# Mutating a minibinder against a quercetin dioxygenase-like cupin

The target was a quercetin dioxygenase-like cupin family protein from *Amorphus*.

Target sequence: MAGLSVTLDETTWHPWEDPEQGRDDRVSWTTVFPEHLAPVVGIADIDPGGALPRHYHAPVEIYHVIEGVGEVEIAGEIHSLREGVTAYVPANAWHETRNTGEGPLRILYFFPEARFEDVDYHFR

Starting binder, the first baseline: SEEMIRFLEELISDSEDMLAGAKQLVAQMKQNAEDATELERAKRPLEEFIARLKAMLAAERAQ

In silico complex, binder last:
């Protein structure tokens, strides 16, 4: 495997941007390794009242809640989120994640078989 | 650096908790006669990722 590097002090957090819904400054995300590598492992932060709007993508995704309280709707079923919860998002399943607490909701996300640059987000 | 060591330690801990959660979900799905094939396949890439993190931590500590 070619060399890998991570720059902790300079991890770039990106705002969530949706082509139809615009920017939500309460939602930010980053990847742990360069986006051209697989698997994708990253962290998403959702401030109180924020949400990752309803979307789907072909690659399967796993969430693990590091901190906070919220809900994720996956394929029409609502699952409670709290520290220590692991949630599974099947391939192409519609999902929406909301912060229902008063503090930050921080989620470790994982795409086991995809590079982040190859994850195509669909909002319709 | 000490900051990188702490980051890797926390990320490894969180990733191992994710793996344990994935294993529990697979077991639950099988008990419910649900198709766990996709999630079962995800375990290996996560295990390999954790192993890479542990190697990075070891290298960082050796500096």
């Amino acid at each position: 495997m070619a060399g890998l590097s991570v720059t902790l002090d300079e991890t770039t957090w990106h705002p969530w941007e949706d082509p139809e819904q615009g920017r939500d400054d309460r939602v930010s995300w980053t990847t742990v390794f360069p986006e051209h590598l697989a698997p994708v492992v990253g962290i998403a932060d959702i401030d109180p009242g924020g949400a990752l709007p309803r979307h789907y993508h072909a690659p399967v995704e796993i969430y693990h809640v590091i901190e906070g309280v919220g809900e994720v709707e996956i394929a029409g079923e609502i699952h409670s989120l709290r520290e220590g919860v692991t949630a599974y998002v099947p391939a192409n399943a519609w999902h929406e994640t909301r912060n229902t607490g008063e503090g930050p909701l921080r989620i470790l996300y994982f795409f086991p078989e995809a590079r982040f640059e190859d994850v195509d987000y669909h909002f319709r | 650096s000490e900051e990188m060591i702490r980051f890797l330690e926390e990320l490894i801990s969180d990733s191992e908790d994710m793996l344990a959660g994935a294993k529990q979900l697979v077991a639950q799905m099988k008990q419910n006669a649900e198709d766990a094939t996709e999630l079962e396949r995800a375990k290996r890439p996560l295990e390999e990722f954790i192993a890479r993190l542990k190697a990075m931590l070891a290298a960082e500590r050796a500096q």

All structures and binding changes described here were computed, not measured.

## Design 1: L11R/M18L

The predicted consequence of L11R/M18L was greatly weakened binding. Binder Leu11 had touched target Val32, whereas arginine reached target Ile43. Leu18 kept methionine's partners, target Ile62, His64, Leu108 and Phe110, but binder Glu38 lost its hydrogen bonds to target Tyr88 and the Ala91 backbone. A charge among nonpolar groups may have been costly, although neither mutation was tested alone.

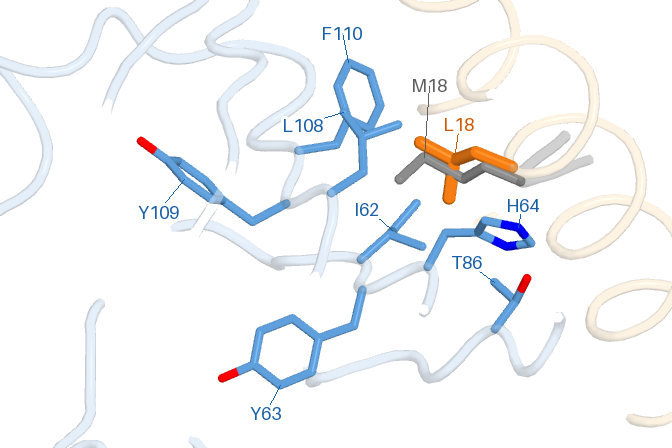
M18L near target Ile62, His64, Leu108 and Phe110, with the old side chain gray, the new one orange and target residues blue. Throughout, dashed lines are the polar contacts of just the one model drawn; only those that persist from model to model count as bonds in the text.

## Design 2: P45K

P45K, in the binder's second helix, was predicted to favor binding. Lysine lay against target Pro112, as proline had. Binder Arg41 gained contact with target Glu113, and binder Phe49 with target Pro39 and Phe110, while binder Leu11 left target Val32. Proline lacks the amide hydrogen needed for helical hydrogen bonding, so removing it may have helped the helix settle. This design became the baseline.

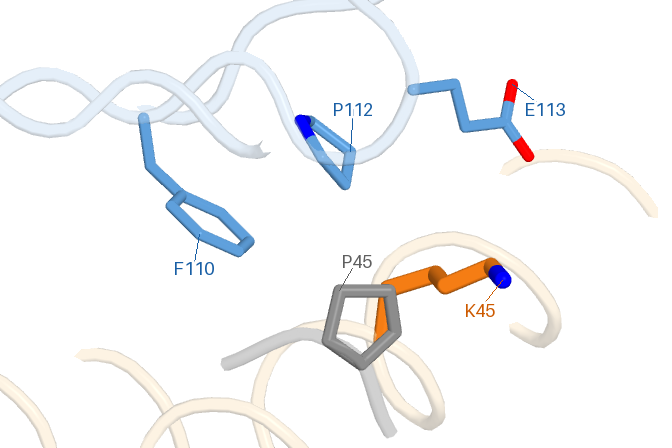
P45K beside target Phe110, Pro112 and Glu113.

## Design 3: L25F

Computationally, the binder carrying L25F bound far less favorably than the baseline. Leu25, in the first helix, had rested on target Thr86 and Ala87. Phenylalanine met target Tyr88 instead, and binder Met29 lost its own contact with that tyrosine. The rigid ring apparently fitted leucine's site poorly and displaced a neighbor.

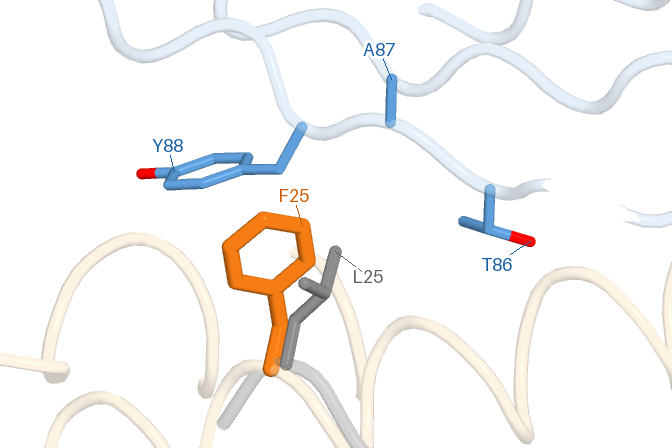
L25F beside target Thr86, Ala87 and Tyr88.

## Design 4: E3Q/S15L/L46V

With E3Q/S15L/L46V, predicted binding was much poorer, and no reliable complex emerged. In the baseline, binder Glu3 had no persistent partner, Ser15 grazed target Leu108, and Leu46 packed against target Phe110. Valine is shorter than leucine and less suited to helices, making L46V a plausible but unproven cause.

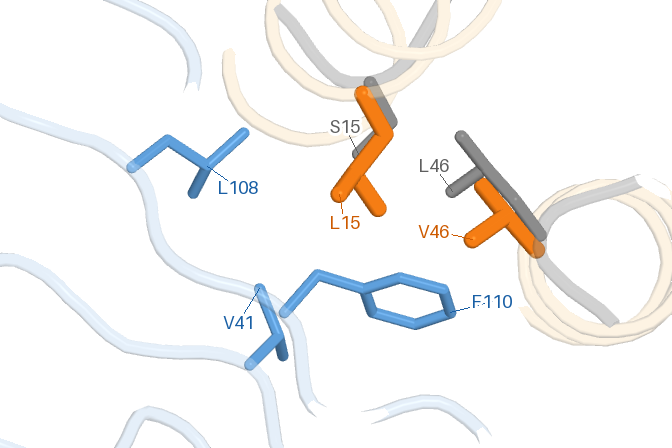
L46V and S15L, overlaid on the earlier design's pose, with target Val41, Leu108 and Phe110.

## Design 5: E38Y/L39F/F49L

The modelled interface after E38Y/L39F/F49L was far less stable, and the binder's placement was uncertain. Binder Glu38 had hydrogen-bonded to target Tyr88 and the Ala91 backbone, Leu39 had touched target Ile62 and Tyr88, and Phe49 had covered target Phe33, Pro39, Val41 and Phe110. Either crowding near Tyr88 or reduced coverage of that nonpolar patch could have contributed.

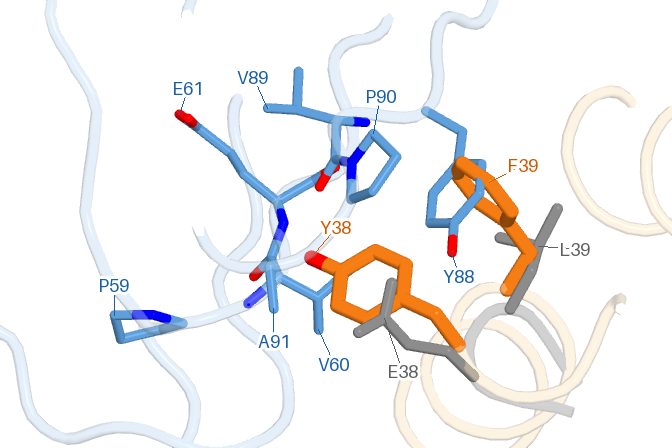
E38Y and L39F, overlaid on the earlier design's pose, with target Val60, Tyr88, Pro90 and Ala91.

## Design 6: D14L/A22E/E38K

The sequence containing D14L/A22E/E38K was predicted to bind much more loosely, with no dependable arrangement on the target. Binder Asp14 had contacted target Ile66, and Ala22 had just reached target Thr86. Lysine could not accept hydrogen bonds as Glu38 could, while glutamate added bulk and charge at position 22. Their separate effects remained unknown.

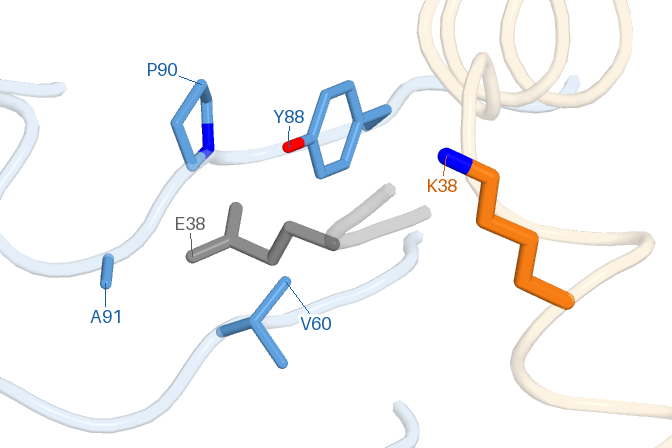
E38K, overlaid on the earlier design's pose, with target Val60, Tyr88, Pro90 and Ala91.

## Design 7: R6M/E10M/K45F

R6M/E10M/K45F resulted in weaker predicted binding. Binder positions 6 and 10 had no lasting target partners before or after. Phe45 kept lysine's contact with target Pro112 and added Glu113, so the contacts did not explain the decline. Replacing three charged residues with nonpolar ones may have left more hydrophobic surface exposed.

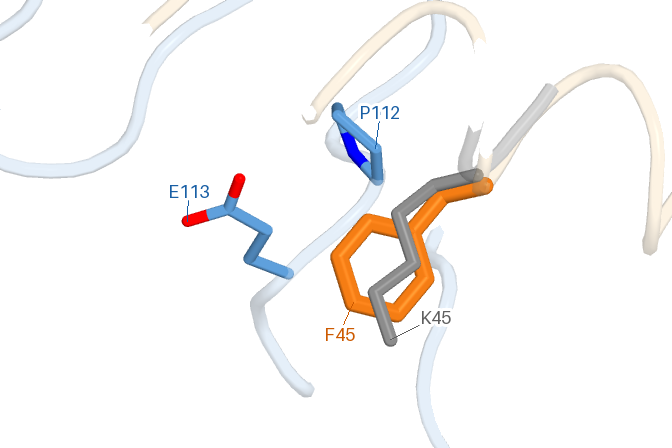
K45F beside target Pro112 and Glu113.

## Design 8: E3Q/D14L/Q31E

In the model, E3Q/D14L/Q31E favored binding. Binder Gln3 now touched target Val6 and hydrogen-bonded to target Glu10, which the original glutamate might have repelled. Leu14 kept target Ile66 and added Met1, nonpolar partners better suited to leucine than to aspartate. Binder Glu31 stayed clear of the target.

Nearby, binder Phe7 gained target Thr7, and the binder's own Glu10 touched target Met1 and hydrogen-bonded to the Gly3 backbone. The target's N-terminal segment thus appeared better held. All three mutations entered the baseline.

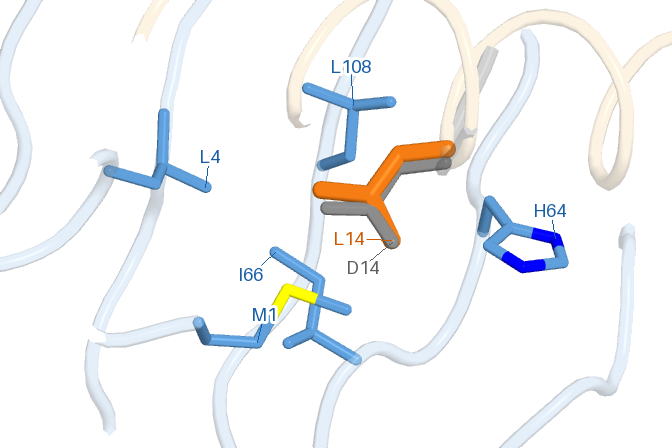
D14L among target Met1, Leu4, His64, Ile66 and Leu108.

## Design 9: L14Q/R41K

The binder carrying L14Q/R41K was computed to bind less favorably than the baseline. Gln14 still touched target Met1 and Ile66, but binder Gln3 and Glu10 lost their hydrogen bonds to the target. Lys41 lacked arginine's salt bridge with target Glu113, which now lay close to the like-charged binder Glu38. Both ends of the interface had lost polar interactions, and either loss could have mattered.

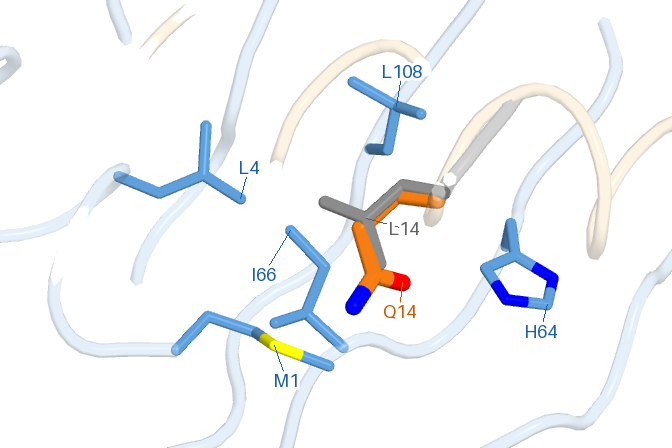
L14Q among target Met1, Leu4, His64, Ile66 and Leu108.

## Design 10: E10V/F49D

Once E10V/F49D was introduced, expected binding was far poorer, and the binder could not be placed reliably. Valine's side chain could not reproduce the hydrogen bonds from binder Glu10 to the backbone of target Gly3 and Leu4. Aspartate replaced the Phe49 ring that had covered target Phe33, Pro39, Val41 and Phe110, and burying a charge there would probably be costly.

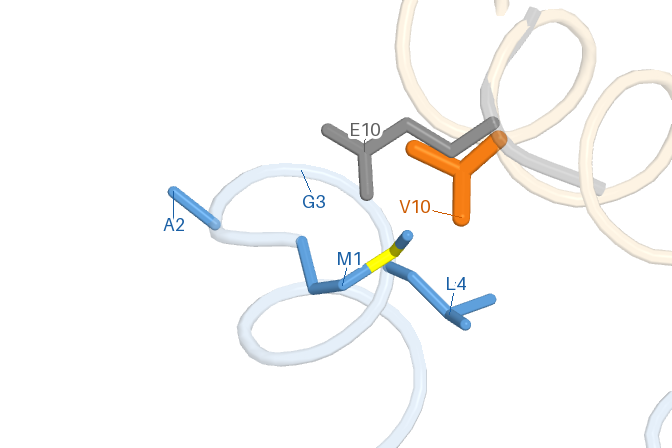
E10V, overlaid on the earlier design's pose, with target Met1, Ala2, Gly3 and Leu4.

## Design 11: D17E/M18F/E38D

After D17E/M18F/E38D, the predicted interface was less stable. Binder Glu17, like aspartate, only brushed target His64 and Thr86. Phe18 kept methionine's partners and added target Tyr63 and Thr86. Asp38, however, retained only target Val60, losing the hydrogen bonds to Tyr88 and Ala91. Aspartate preserved the charge but seemed too short, which may have outweighed any gain in packing.

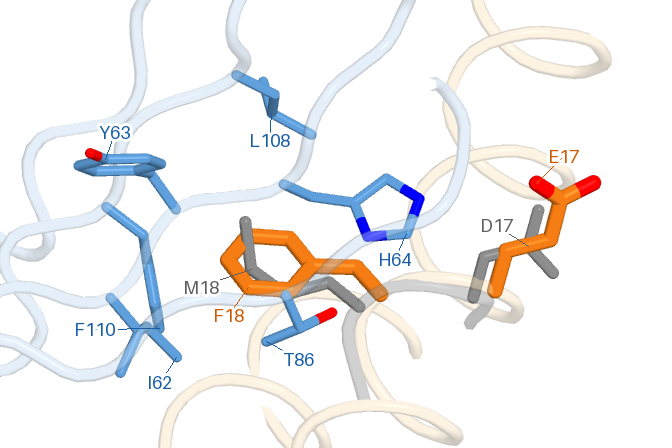
M18F and D17E near target Ile62, Tyr63, His64, Thr86, Leu108 and Phe110.

## Design 12: Q3F/L25M/F49S

The sequence containing Q3F/L25M/F49S bound far more loosely in the model. Binder Phe3 touched target Val6 and Glu10 but lacked glutamine's hydrogen bond. Met25 kept target Thr86 and Ala87 and reached Tyr88, which binder Met29 lost, as in Design 3. Ser49 only skimmed target Pro39 and Phe110, leaving Phe33 and Val41. Uncovering this nonpolar patch was one likely contributor.

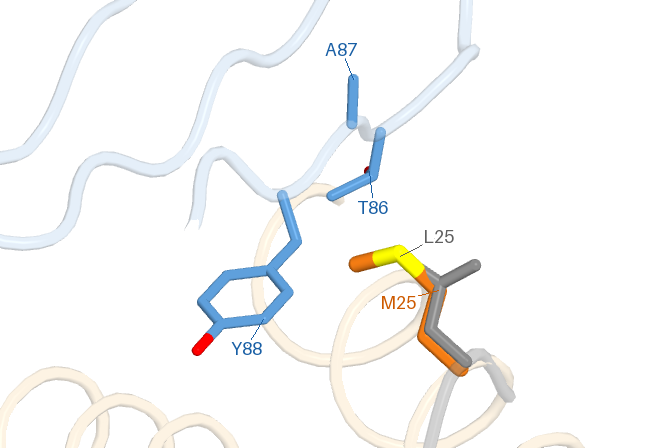
L25M beside target Thr86, Ala87 and Tyr88.

## Design 13: A42N

The computed consequence of A42N was severely weakened binding, with no trustworthy structure for the complex. Binder Ala42 had sat against target Pro112. This lone mutation suggested a snug site with little tolerance for a larger, polar side chain, although asparagine's lower helix propensity may also have contributed.

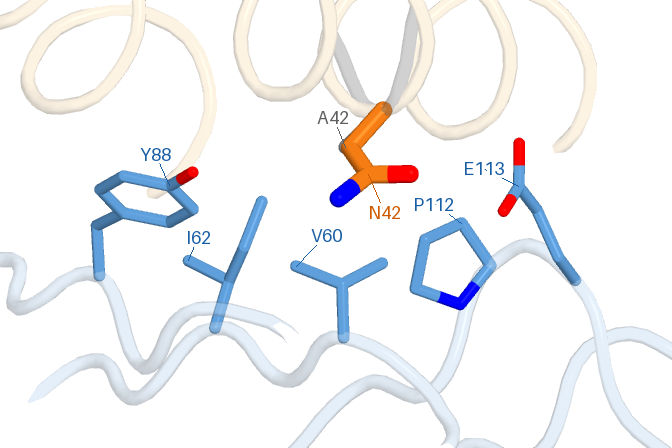
A42N, overlaid on the earlier design's pose, with target Val60, Ile62, Tyr88, Pro112 and Glu113.

## Design 14: E10V/L14S

E10V/L14S, in the first helix, was predicted to disfavor binding. Binder Val10 still touched target Gly3 and Leu4 but made no hydrogen bonds to them. Ser14 left target Met1 and Ile66 and only grazed His64 and Leu108. Because this design tolerated E10V well enough to retain a defined complex, F49D probably accounted for much of the larger loss in Design 10.

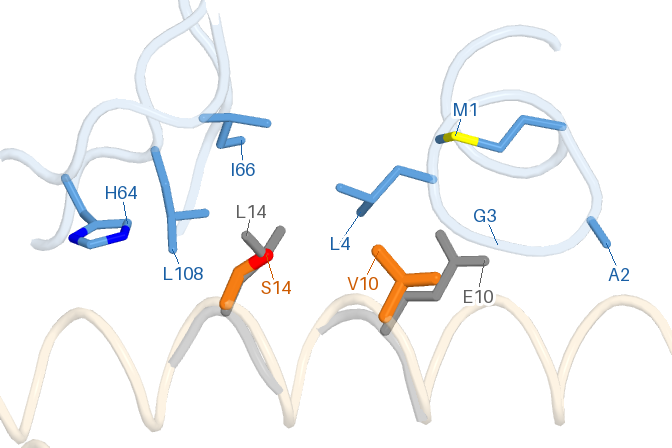
E10V and L14S near target Met1, Gly3, Leu4, His64, Ile66 and Leu108.

## Design 15: L14V/E38I/L39Y

Computationally, L14V/E38I/L39Y compared very unfavorably with the baseline and gave no credible binding geometry. Valine shortened the binder side chain that had met target Met1 and Ile66. Isoleucine removed the hydrogen-bonding group of binder Glu38, and tyrosine enlarged its neighbor beside target Tyr88. Every replacement of Glu38 so far had accompanied a predicted loss, though always alongside other mutations.

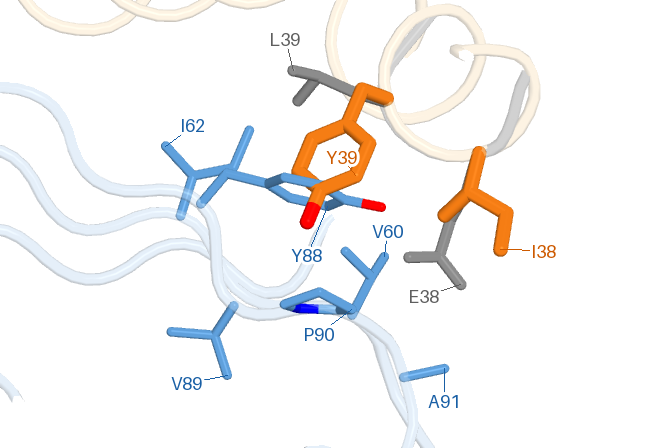
E38I and L39Y, overlaid on the earlier design's pose, with target Val60, Ile62, Tyr88 and Ala91.

## Design 16: E10R/L39I/K45E

With E10R/L39I/K45E, binding was expected to be poorer. Binder Arg10 lost glutamate's backbone hydrogen bonds and made only slight contact with target Ile66. Ile39 and Glu45 kept their respective partners, target Tyr88 and Pro112. Elsewhere, binder Gln3 lost its hydrogen bond, Leu14 left target Met1, and Met29 left target Tyr88. Arginine, a donor, was probably a poor substitute for an acceptor facing backbone amides.

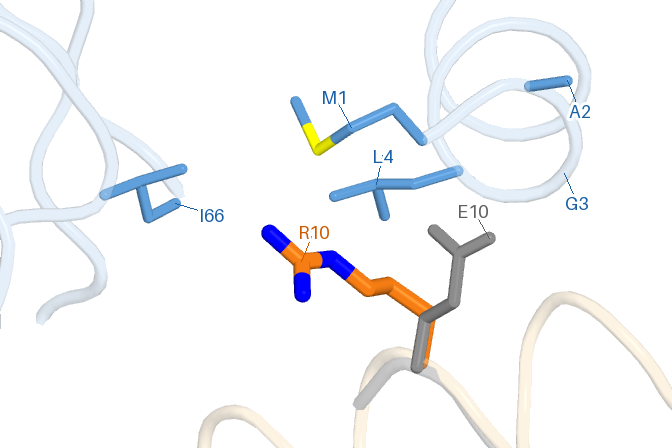
E10R with target Met1, Ala2, Gly3, Leu4 and Ile66.

## Design 17: L14I/L53M

The modelled interface after L14I/L53M was about as stable as before. Binder Ile14 kept target Ile66 and exchanged Met1 for Leu108. Met53 touched target Phe33 as leucine had, although binder Met56 lost that contact. Nonpolar side chains of similar size appeared acceptable at both positions, and the baseline was retained.

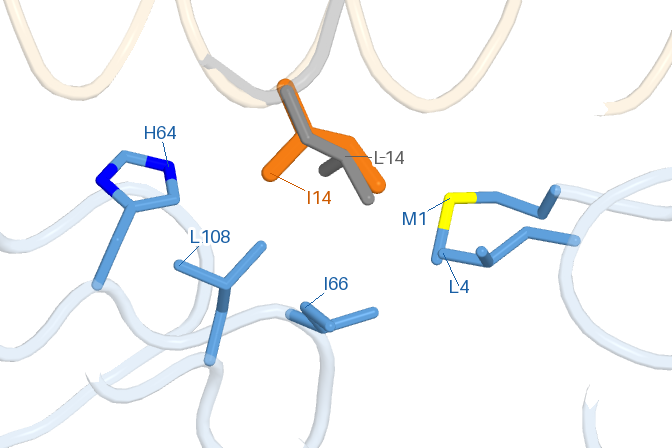
L14I among target Met1, Leu4, His64, Ile66 and Leu108.

## Design 18: M29F/A42L/R52F

The sequence containing M29F/A42L/R52F was computed to bind much more loosely, and its position on the target was unresolved. Binder Met29 had touched target Tyr88, Ala42 had abutted target Pro112, and Arg52 had brushed target Ala38 and Pro39. Together with Design 13, this suggested that position 42 had little room for anything larger, even if nonpolar, although the new rings could also have interfered.

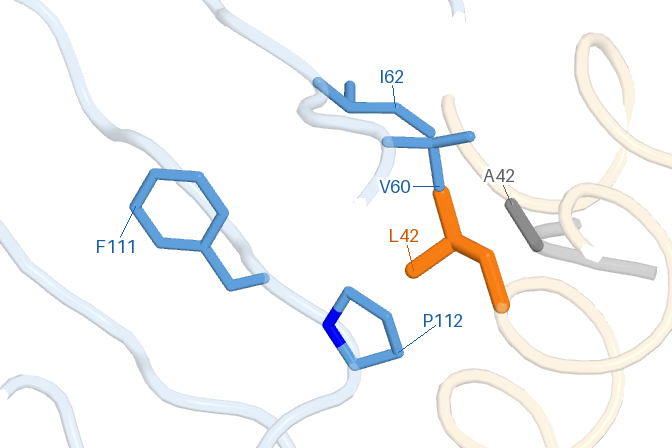
A42L, overlaid on the earlier design's pose, with target Val60, Ile62, Phe111 and Pro112.

## Design 19: S15L/A33G

S15L/A33G resulted in stronger predicted binding. Binder Leu15 packed against target Leu108, where serine had made no persistent contact. Position 33, in the binder's loop, stayed off the target. Binder Phe49 lost target Phe110, and binder Leu53 and Met56 left target Phe33. The new leucine pairing plausibly outweighed these losses, though glycine's flexibility might also have helped. This design became the baseline.

Both E3Q and S15L had now appeared in improved designs, pointing to L46V as the likely problem in Design 4.

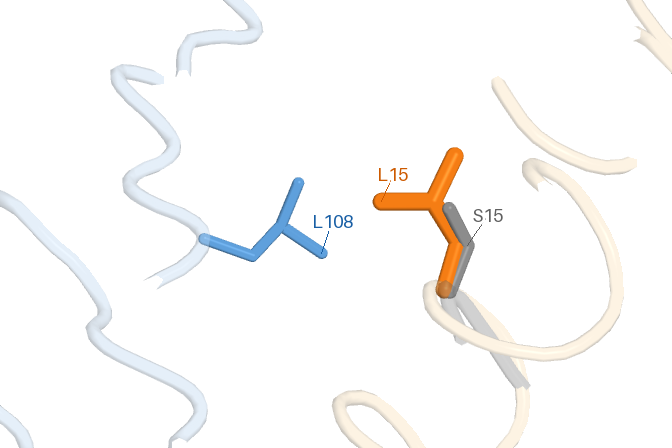
S15L beside target Leu108.

## The final design and the target's preferences

Design 19 was the best overall. It carried E3Q/D14L/S15L/Q31E/A33G/P45K, had a confidently modelled interface and was predicted to bind far better than the starting binder.

Final sequence: SEQMIRFLEELISLLEDMLAGAKQLVAQMKENGEDATELERAKRKLEEFIARLKAMLAAERAQ

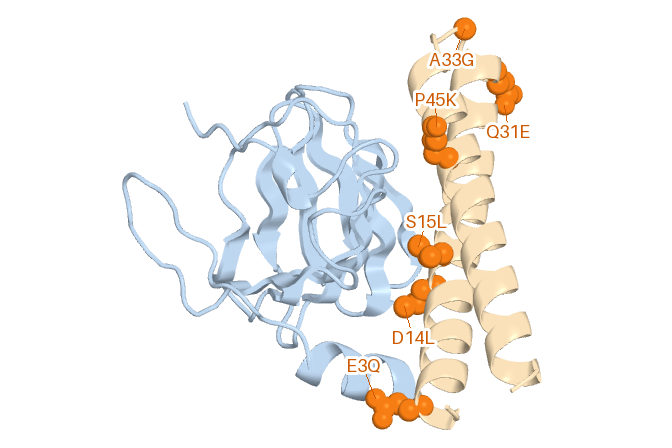
The final complex, with the target pale blue, the binder pale orange and side chains that differ from the start as orange spheres.

The predictions favored a nonpolar center on the binder: Leu15 and Met18 against target Leu108, Leu46 against target Phe110, and Phe49 over target Phe33, Pro39 and Val41. Binder position 14 suited leucine or isoleucine beside target Ile66. Binder Leu25 fitted target Thr86 and Ala87 while leaving Tyr88 accessible to binder Met29 and Leu39. Against target Pro112, the predictions favored a small alanine at binder position 42 and lysine over proline at 45.

Polar interactions flanked this center. At one end, binder Gln3 hydrogen-bonded to target Glu10, and binder Glu10 to the target's N-terminal backbone. At the other, binder Glu38 bonded to target Tyr88 and Ala91, and binder Arg41 formed a salt bridge with target Glu113.

The clearest things to avoid were phenylalanine at binder position 25 and asparagine at 42, each tested alone. Combined mutations also suggested avoiding other bulk at 42, polar residues at 14 or 49, valine at 46, and replacement of binder Glu10 or Glu38.